Swapping side chains in a nanobody against a DUF1488 protein

A glutamate on one of the target's strands sits among several acidic residues, in a site that also offers an asparagine and a patch of leucine, proline and valine. The target is a DUF1488 domain-containing protein from Paraburkholderia aspalathi, and the binder is a 122-residue nanobody. Nothing here is measured in a lab: structures and outcomes alike are computed predictions.

Target sequence: MEIVFPTPDAVSFEDGHAVFDAIVDGEPVNCLITEGALSAAALVDHIIPRKEAFSIGRSSIFEAVTRILKASPGVPVVLTWADLTMASVSAS

Starting nanobody: QVQLVESGGGVVQAGGSLRLSCAASGSNFSRNRMAWYRQAPGNVRRLVAAITADGRVTNYEDSVRGRFTISRDNAENTVSLQMNSLKPEDTAIYYCNVLDIDLDKGTLHSSWGQGTQVTVSS

A model of the two together, with the target as the first chain:
């Protein structure tokens, strides 16, 4: 499975969420990163702009999206706070 | 299930204009994020423009910003792409996309049209 993530200018910030496409084996798959997931990925304890949170948390976001896409190829992704925190707890 | 029908494609000279239209049928059209994608020969299908369900936020790829305008008409269940100042590199199959966002259930459902050809000759 080959996954290509977008450049920063291809990420849309809407209503506190980030929306972008991951290209999975040449096909776009919609991804929505919730406000909670942005905060969790950025690992900050204060409010920051959504674009900045995405930039800081980019590696964690893409790693988590990759994990979900490998489990459910071609299925649109919703990344939540729980996906970033519960995956850390259950990774024993 | 949302069903999508694109129209408005064709052949046009560089510098010309076209208006693409996508008619959507199904439930919750007013809840759906709508987008236009395009696929040039030998390339992957990529986002051209997107618009939120309420129409308040739009996003454009850099190469079309200022030339293309996405709009939606929820009363007629349509999304449109006005394409001005067309260039040969805009030649592609254009696809309508609908993303049904249900954050309460934590689900996304994506639907695609069959595509309409746009050819821009120099």
């Amino acid at each position: 499975m080959e996954i290509v993530f977008p450049t920063p200018d291809a990420v849309s910030f809407e209503d506190g969420h980030a929306v972008f496409d991951a290209i999975v084996d040449g096909e776009p798959v919609n991804c929505l990163i919730t406000e909670g997931a942005l905060s969790a990925a950025a690992l900050v304890d204060h409010i920051i702009p959504r674009k900045e949170a995405f930039s800081i948390g980019r590696s964690s976001i893409f790693e988590a999206v990759t994990r979900i896409l490998k489990a459910s190829p071609g299925v649109p992704v919703v990344l939540t706070w729980a996906d970033l925190t519960m995956a850390s707890v259950s990774a024993s | 299930q949302v069903q999508l029908v694109e129209s408005g494609g064709g052949v046009v000279q560089a510098g010309g204009s076209l208006r693409l239209s996508c008619a959507a049928s199904g439930s919750n059209f007013s809840r759906n994020r709508m987008a236009w994608y395009r696929q040039a020969p030998g390339n992957v299908r990529r986002l051209v423009a997107a618009i939120t369900a309420d129409g308040r936020v739009t996003n454009y790829e850099d190469s079309v910003r200022g030339r293309f305008t996405i709009s939606r008409d929820n009363a007629e269940n349509t999304v449109s792409l006005q394409m001005n100042s067309l260039k040969p590199e805009d030649t592609a199959i254009y696809y309508c996309n609908v993303l049904d966002i249900d954050l309460d259930k934590g689900t996304l459902h994506s639907s695609w049209g069959q595509g309409t050809q746009v050819t821009v000759s120099s």

Numbering runs sequentially along each chain, with no antibody scheme. At the start, the glutamate, target E14, forms a salt bridge with the binder's R33 in CDR1. The binder's CDR3 lies over target N30, L32, P76 and V78, while its framework meets target D21, E27 and P28. Every swap is in the binder, and each step is compared with the parent sequence, the best design up to that point.

1. Q: In CDR3, I101 rests on target L32, and L108 on target L32, P76 and V78. What do I101F and L108W do? A: Predicted affinity is much lower, and the model cannot place the binder reliably. Two aromatic rings may be too bulky for this patch, though their effects cannot be separated. The parent sequence stays.

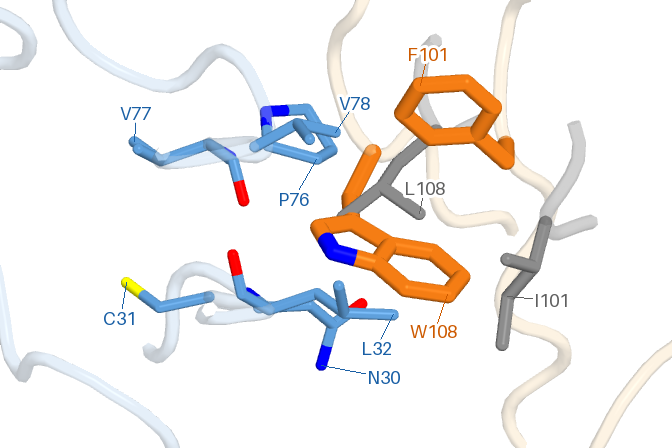
L108W and I101F laid onto the earlier pose near target L32, P76 and V78, with old side chains gray, new ones orange and target residues blue. Here and below, any dashes link polar atoms that lie close in one sampled model; the discussion ignores those that don't recur across predictions.

2. Q: In CDR2, T52 lies against target E14, D54 has no steady partner and V57 grazes target F13, while N97 in CDR3 grazes target N30. What comes of T52S, D54S, V57T and N97Q? A: Computed binding goes up sharply. S52 and T57 both meet target E14. Q97 hydrogen-bonds to target N30 as S110 loses its own bond there, and S54 brushes target D15. Glutamine's longer reach and one less negative charge near an acidic surface may both help. All four swaps are carried forward.

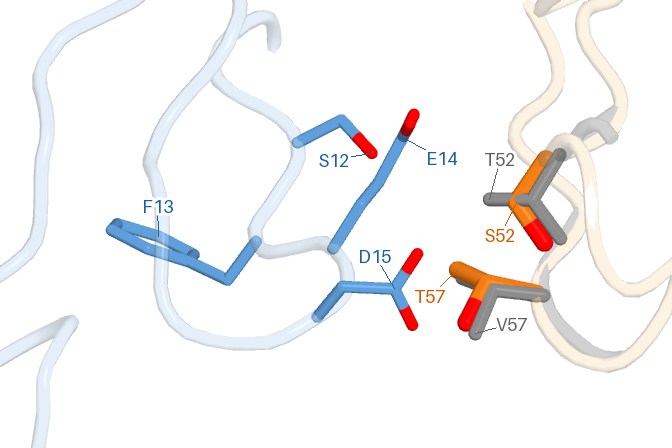
V57T and T52S beside target S12, F13, E14 and D15.

3. Q: N59 touches target S12, L103 meets target H17 and L32, T107 skims target V78, and L108 covers target N30, L32, P76 and V78. How do N59D, L103I, T107S and L108F fare? A: Predicted affinity decreases greatly, with no trustworthy pose. An added acid or the larger ring at 108 could be responsible. None is kept.

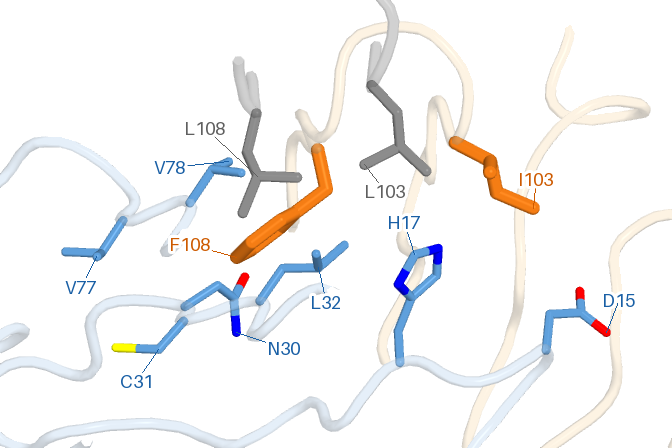
L108F and L103I near target H17, N30, L32 and V78.

4. Q: In CDR3, G106 only just reaches target V78, and S110 only just reaches target N30. What follows from G106Y and S110N? A: Predicted affinity increases. Y106 spreads over target T34, V78 and T80, and N110 hydrogen-bonds to target N30. The ring covers surface that glycine cannot, and one amide pairs well with another, so either swap could contribute. Both join the parent sequence.

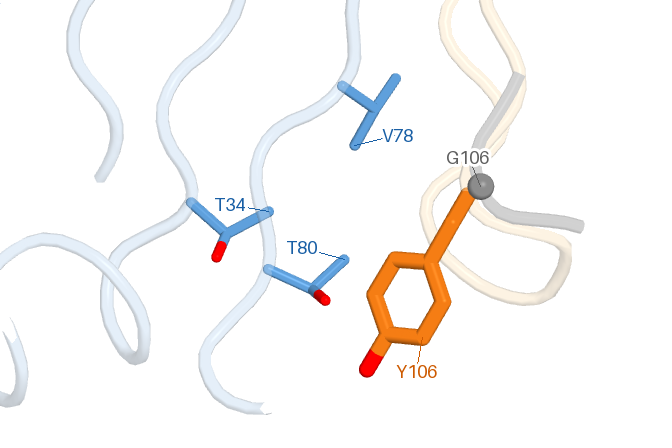
G106Y with target T34, V78 and T80.

5. Q: R33 pairs with target E14 and leans on target V19, while N110 bonds to target N30. What happens with R33H and N110G? A: Computed binding goes down steeply, and the binder's position becomes uncertain. Histidine is shorter than arginine and mostly uncharged, and glycine has no side chain, so two polar links are probably lost together. The parent sequence is unchanged.

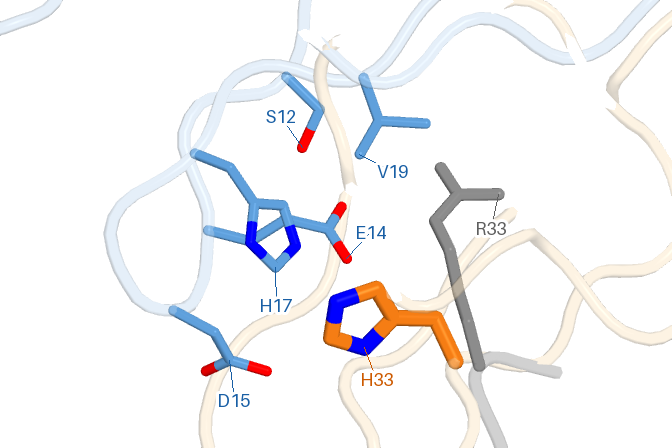
R33H laid onto the earlier pose near target E14 and V19.

6. Q: In the current parent sequence, S54 hydrogen-bonds to target D15 through both backbone and side chain, and L108 sits on target L32, P76 and V78. What is the effect of S54M and L108D? A: Predicted affinity is far lower, and no dependable complex emerges. Methionine lacks serine's hydroxyl, and aspartate would press a charge against a nonpolar patch. Either could be costly, and both are dropped.

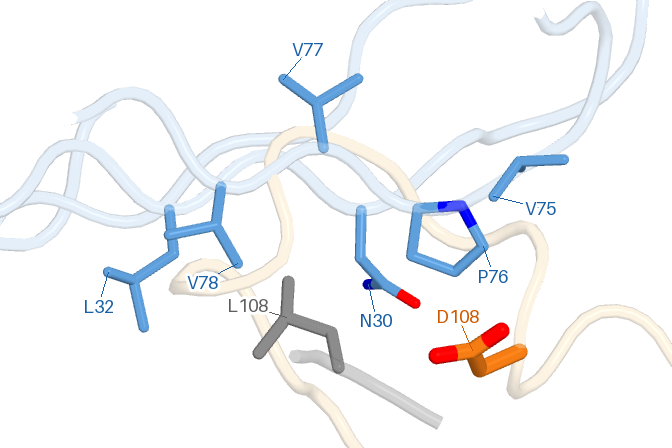
L108D laid onto the earlier pose near target L32, P76 and V78.

7. Q: F29 in CDR1 makes no lasting contact with the target. What does F29I do? A: Predicted affinity is higher. I29 has no steady partner on the target either, so the contacts do not explain the gain, although an indirect effect on loop shape is possible. The swap is carried forward.

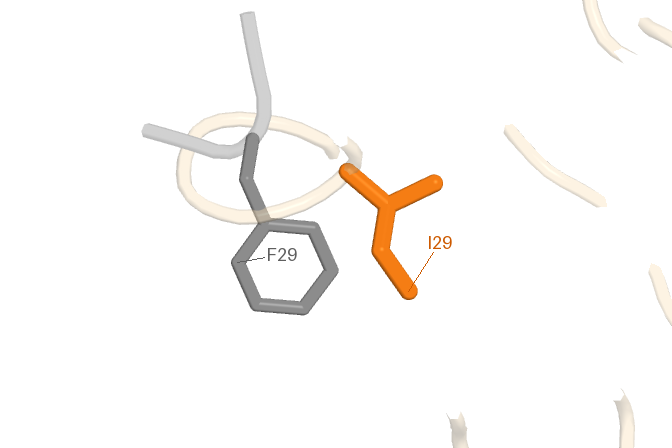
F29I, with no target residue close enough to be drawn.

8. Q: S52 lies against target E14, and L108 against target N30, L32, P76 and V78. How does the design respond to S52A and L108F? A: Predicted affinity decreases by a wide margin. A52 still meets target E14, and F108 keeps leucine's partners while adding target V77. However, A53 loses its backbone bond to target D15, and T57 leaves target E14. The ring may nudge the binder out of position, or the missing hydroxyl may unsettle CDR2. Neither swap is kept.

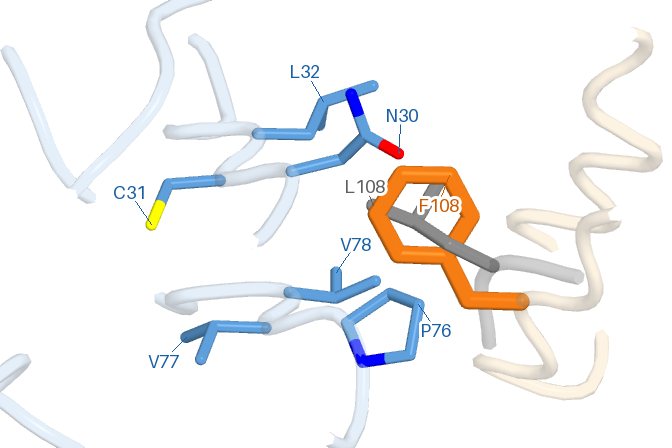
L108F among target N30, L32, P76, V77 and V78.

9. Q: Starting again from L108 on target N30, L32, P76 and V78, what does L108I alone do? A: Predicted affinity is essentially unchanged. I108 keeps the three nonpolar partners but loses target N30, and the framework's R45 loses its salt bridge to target E27. An aliphatic side chain of the same size seems to serve about as well. The parent sequence retains leucine.

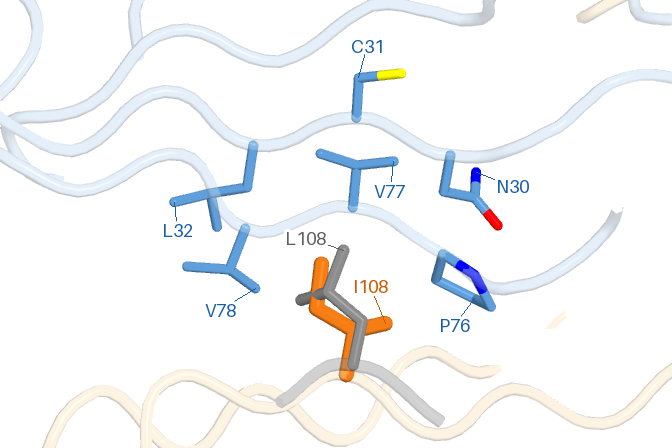
L108I beside target L32, P76 and V78.

10. Q: R33 engages target E14 and V19, A53 and S54 bond to target D15, and L108 occupies the patch around target L32. What results from R33H, A53G, S54G and L108F? A: Computed binding goes down a long way, leaving no credible pose. Two glycines may loosen CDR2, while the arginine's charge is gone and position 108 grows. No single cause can be picked out, and the set is discarded.

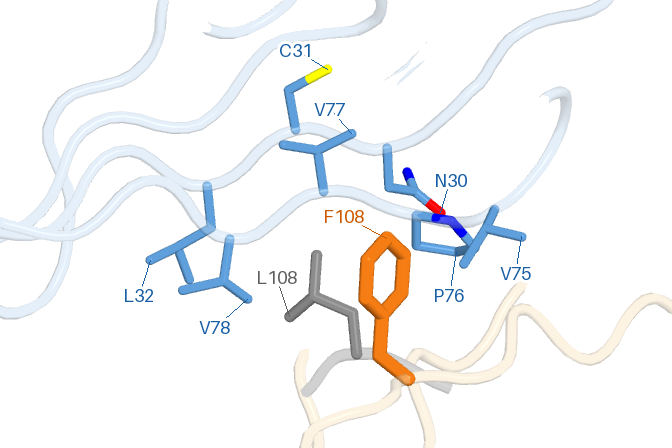
L108F laid onto the earlier pose near target N30, L32, P76 and V78.

11. Q: S52 is a small side chain next to target E14. What happens with S52W? A: Predicted affinity is lower. W52 touches target E14 and V19, and new hydrogen bonds join T57 to target E14 and N59 to target S12. But R33 loses its salt bridge to target E14, and A53 its bond to target D15. The indole appears to crowd out the arginine, a loss the new contacts do not repay. Serine stays.

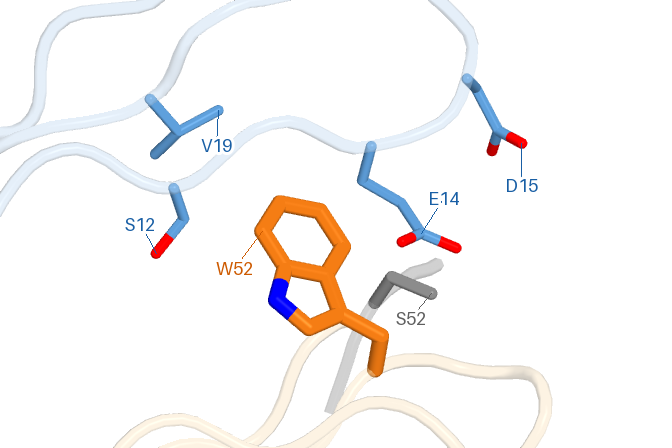
S52W near target S12, E14, D15 and V19.

12. Q: N28 in CDR1 has no steady partner, S54 bonds to target D15, Y106 covers target T34, V78 and T80, and N110 bonds to target N30. What do N28D, S54D, Y106R and N110S bring? A: Predicted affinity decreases markedly. D28 and D54 make no stable contact, R106 keeps only target T80, and S110 merely brushes target N30. Y37, R45 and A53 each lose a polar link too. Repulsion between D54 and target D15 is one plausible cause among several. The parent sequence stands.

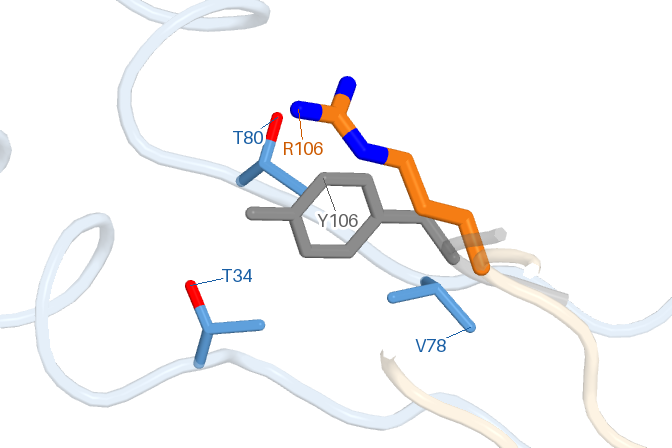
Y106R with target T34, V78 and T80.

13. Q: S52 and T57 flank target E14, I101 touches target L32, and Y106 spans target T34, V78 and T80. How do S52R, T57R, I101Q and Y106V turn out? A: Predicted affinity is much lower, and the model settles on no clear arrangement. Arginines complement an acidic surface in charge, but may not fit here, and the CDR3 swaps give up nonpolar surface. All are set aside.

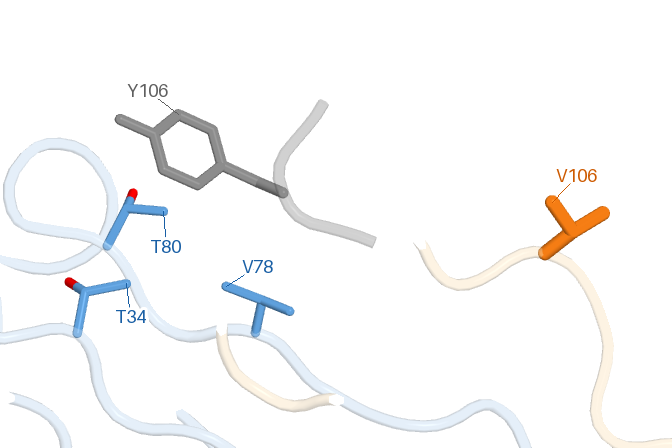
Y106V laid onto the earlier pose near target T34, V78 and T80.

14. Q: S52 meets target E14, A53 bonds to target D15, L103 now only skims target H17, L32 and T34, and N110 bonds to target N30. What about S52N, A53G, L103E and N110L? A: Computed binding goes down heavily, without a reliable pose. Leucine cannot make asparagine's side-chain hydrogen bond, and glutamate adds negative charge near an acidic target, though the CDR2 swaps may matter as well. Nothing is carried forward.

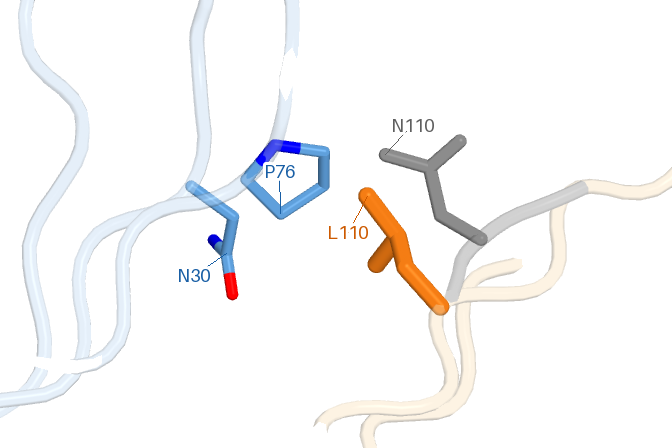
N110L near target N30 and P76.

15. Q: The amide of N110 hydrogen-bonds to target N30. What does N110D do? A: Predicted affinity decreases. D110 loses the bond and makes only glancing contact with target N30 and P76. Aspartate has nearly the same shape but is charged and cannot donate a hydrogen bond, so a neutral amide seems the better match. Asparagine remains.

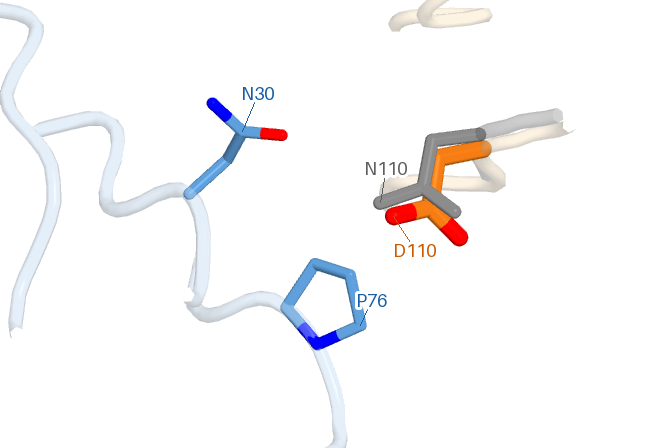
N110D beside target N30 and P76.

16. Q: S52 rests against target E14, and L108 against target N30, L32, P76 and V78. What is the result of S52A and L108P? A: Predicted affinity is far lower, and the placement is unreliable. Proline has less reach than leucine and restricts the backbone, which could distort CDR3, but the lost hydroxyl at 52 cannot be ruled out. Both swaps are left behind.

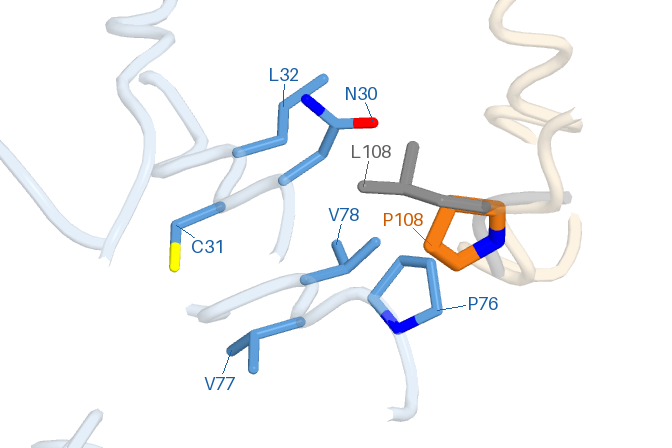
L108P near target N30, L32, P76 and V78.

17. Q: R33 engages target E14 and V19, T57 touches target E14, L103 grazes target H17, L32 and T34, and N110 bonds to target N30. What follows from R33Y, T57I, L103V and N110S? A: Computed binding goes down sharply, with no convincing complex. Tyrosine cannot form the salt bridge, and serine may be too short to hold target N30 steadily, although neither is tested alone. The parent sequence holds.

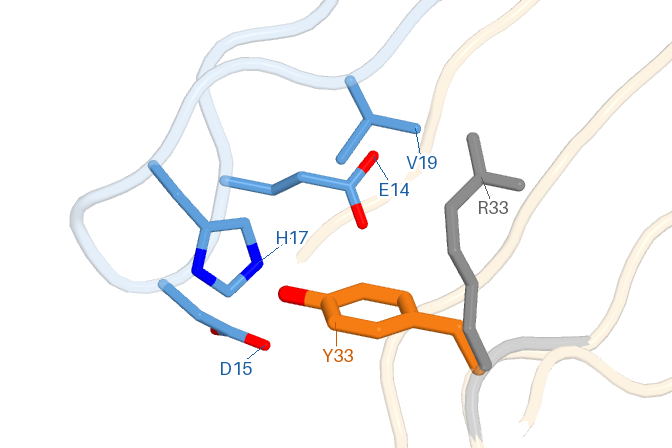
R33Y laid onto the earlier pose near target E14 and V19.

18. Q: Y106 lies across target T34, V78 and T80. What does Y106I do? A: Computed binding stays about level. I106 keeps target V78 and T80 and gives up target T34, which suggests that nonpolar cover of the first two matters more than the ring or its hydroxyl. Tyrosine is retained.

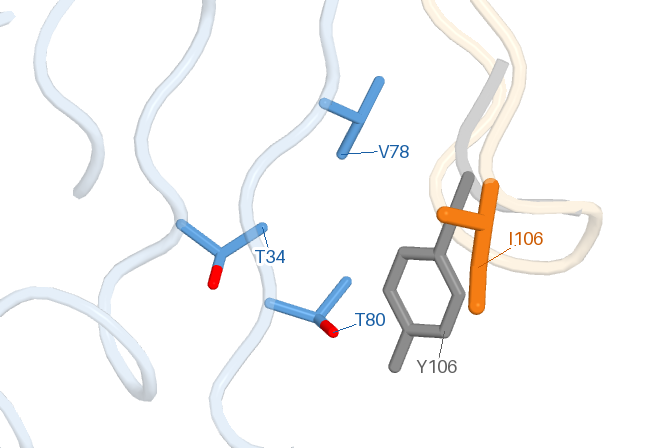
Y106I with target T34, V78 and T80.

The best design overall is the parent sequence from step 7. It carries F29I, T52S, D54S, V57T, N97Q, G106Y and S110N, has a confidently modelled interface, and its predicted affinity is much higher than that of the start.

Final nanobody: QVQLVESGGGVVQAGGSLRLSCAASGSNISRNRMAWYRQAPGNVRRLVAAISASGRTTNYEDSVRGRFTISRDNAENTVSLQMNSLKPEDTAIYYCQVLDIDLDKYTLHNSWGQGTQVTVSS

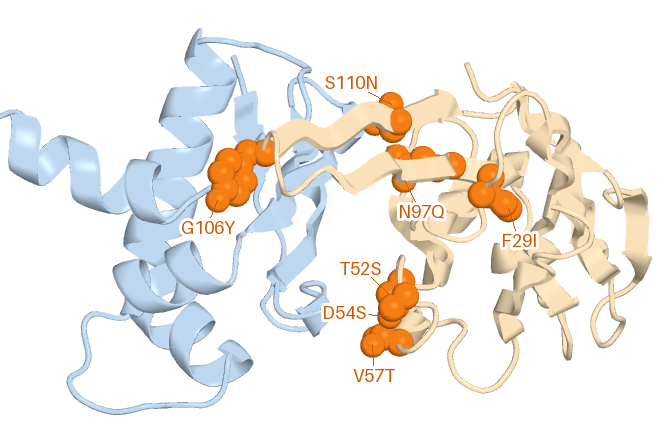
The whole final complex, with the target pale blue, the binder pale orange and the side chains that differ from the start as orange spheres.

Around target E14 and D15, the predictions favor arginine at binder position 33 and small polar residues at 52, 54 and 57, with the backbone of A53 bonding to target D15. Target N30 is best served by neutral hydrogen-bonding partners, here the binder's Y37, Q97 and N110. The patch at target L32, P76 and V78 suits medium aliphatic side chains: isoleucine at 101, and leucine or isoleucine at 108. Tyrosine or isoleucine at 106 extends that cover to target T80. The binder's framework contributes too, with Y37 on target D21, R45 paired with target E27 and W112 on target P28, though these are never varied. Isoleucine at 29 is favored for reasons the contacts do not show.

The clearest things to avoid are tryptophan at 52 and aspartate at 110, each of which lowers predicted affinity on its own. The predictions also disfavor replacing R33, putting an acid at 54, or placing an aromatic, charged or proline residue at 108, but those warnings rest on combined swaps and are less certain.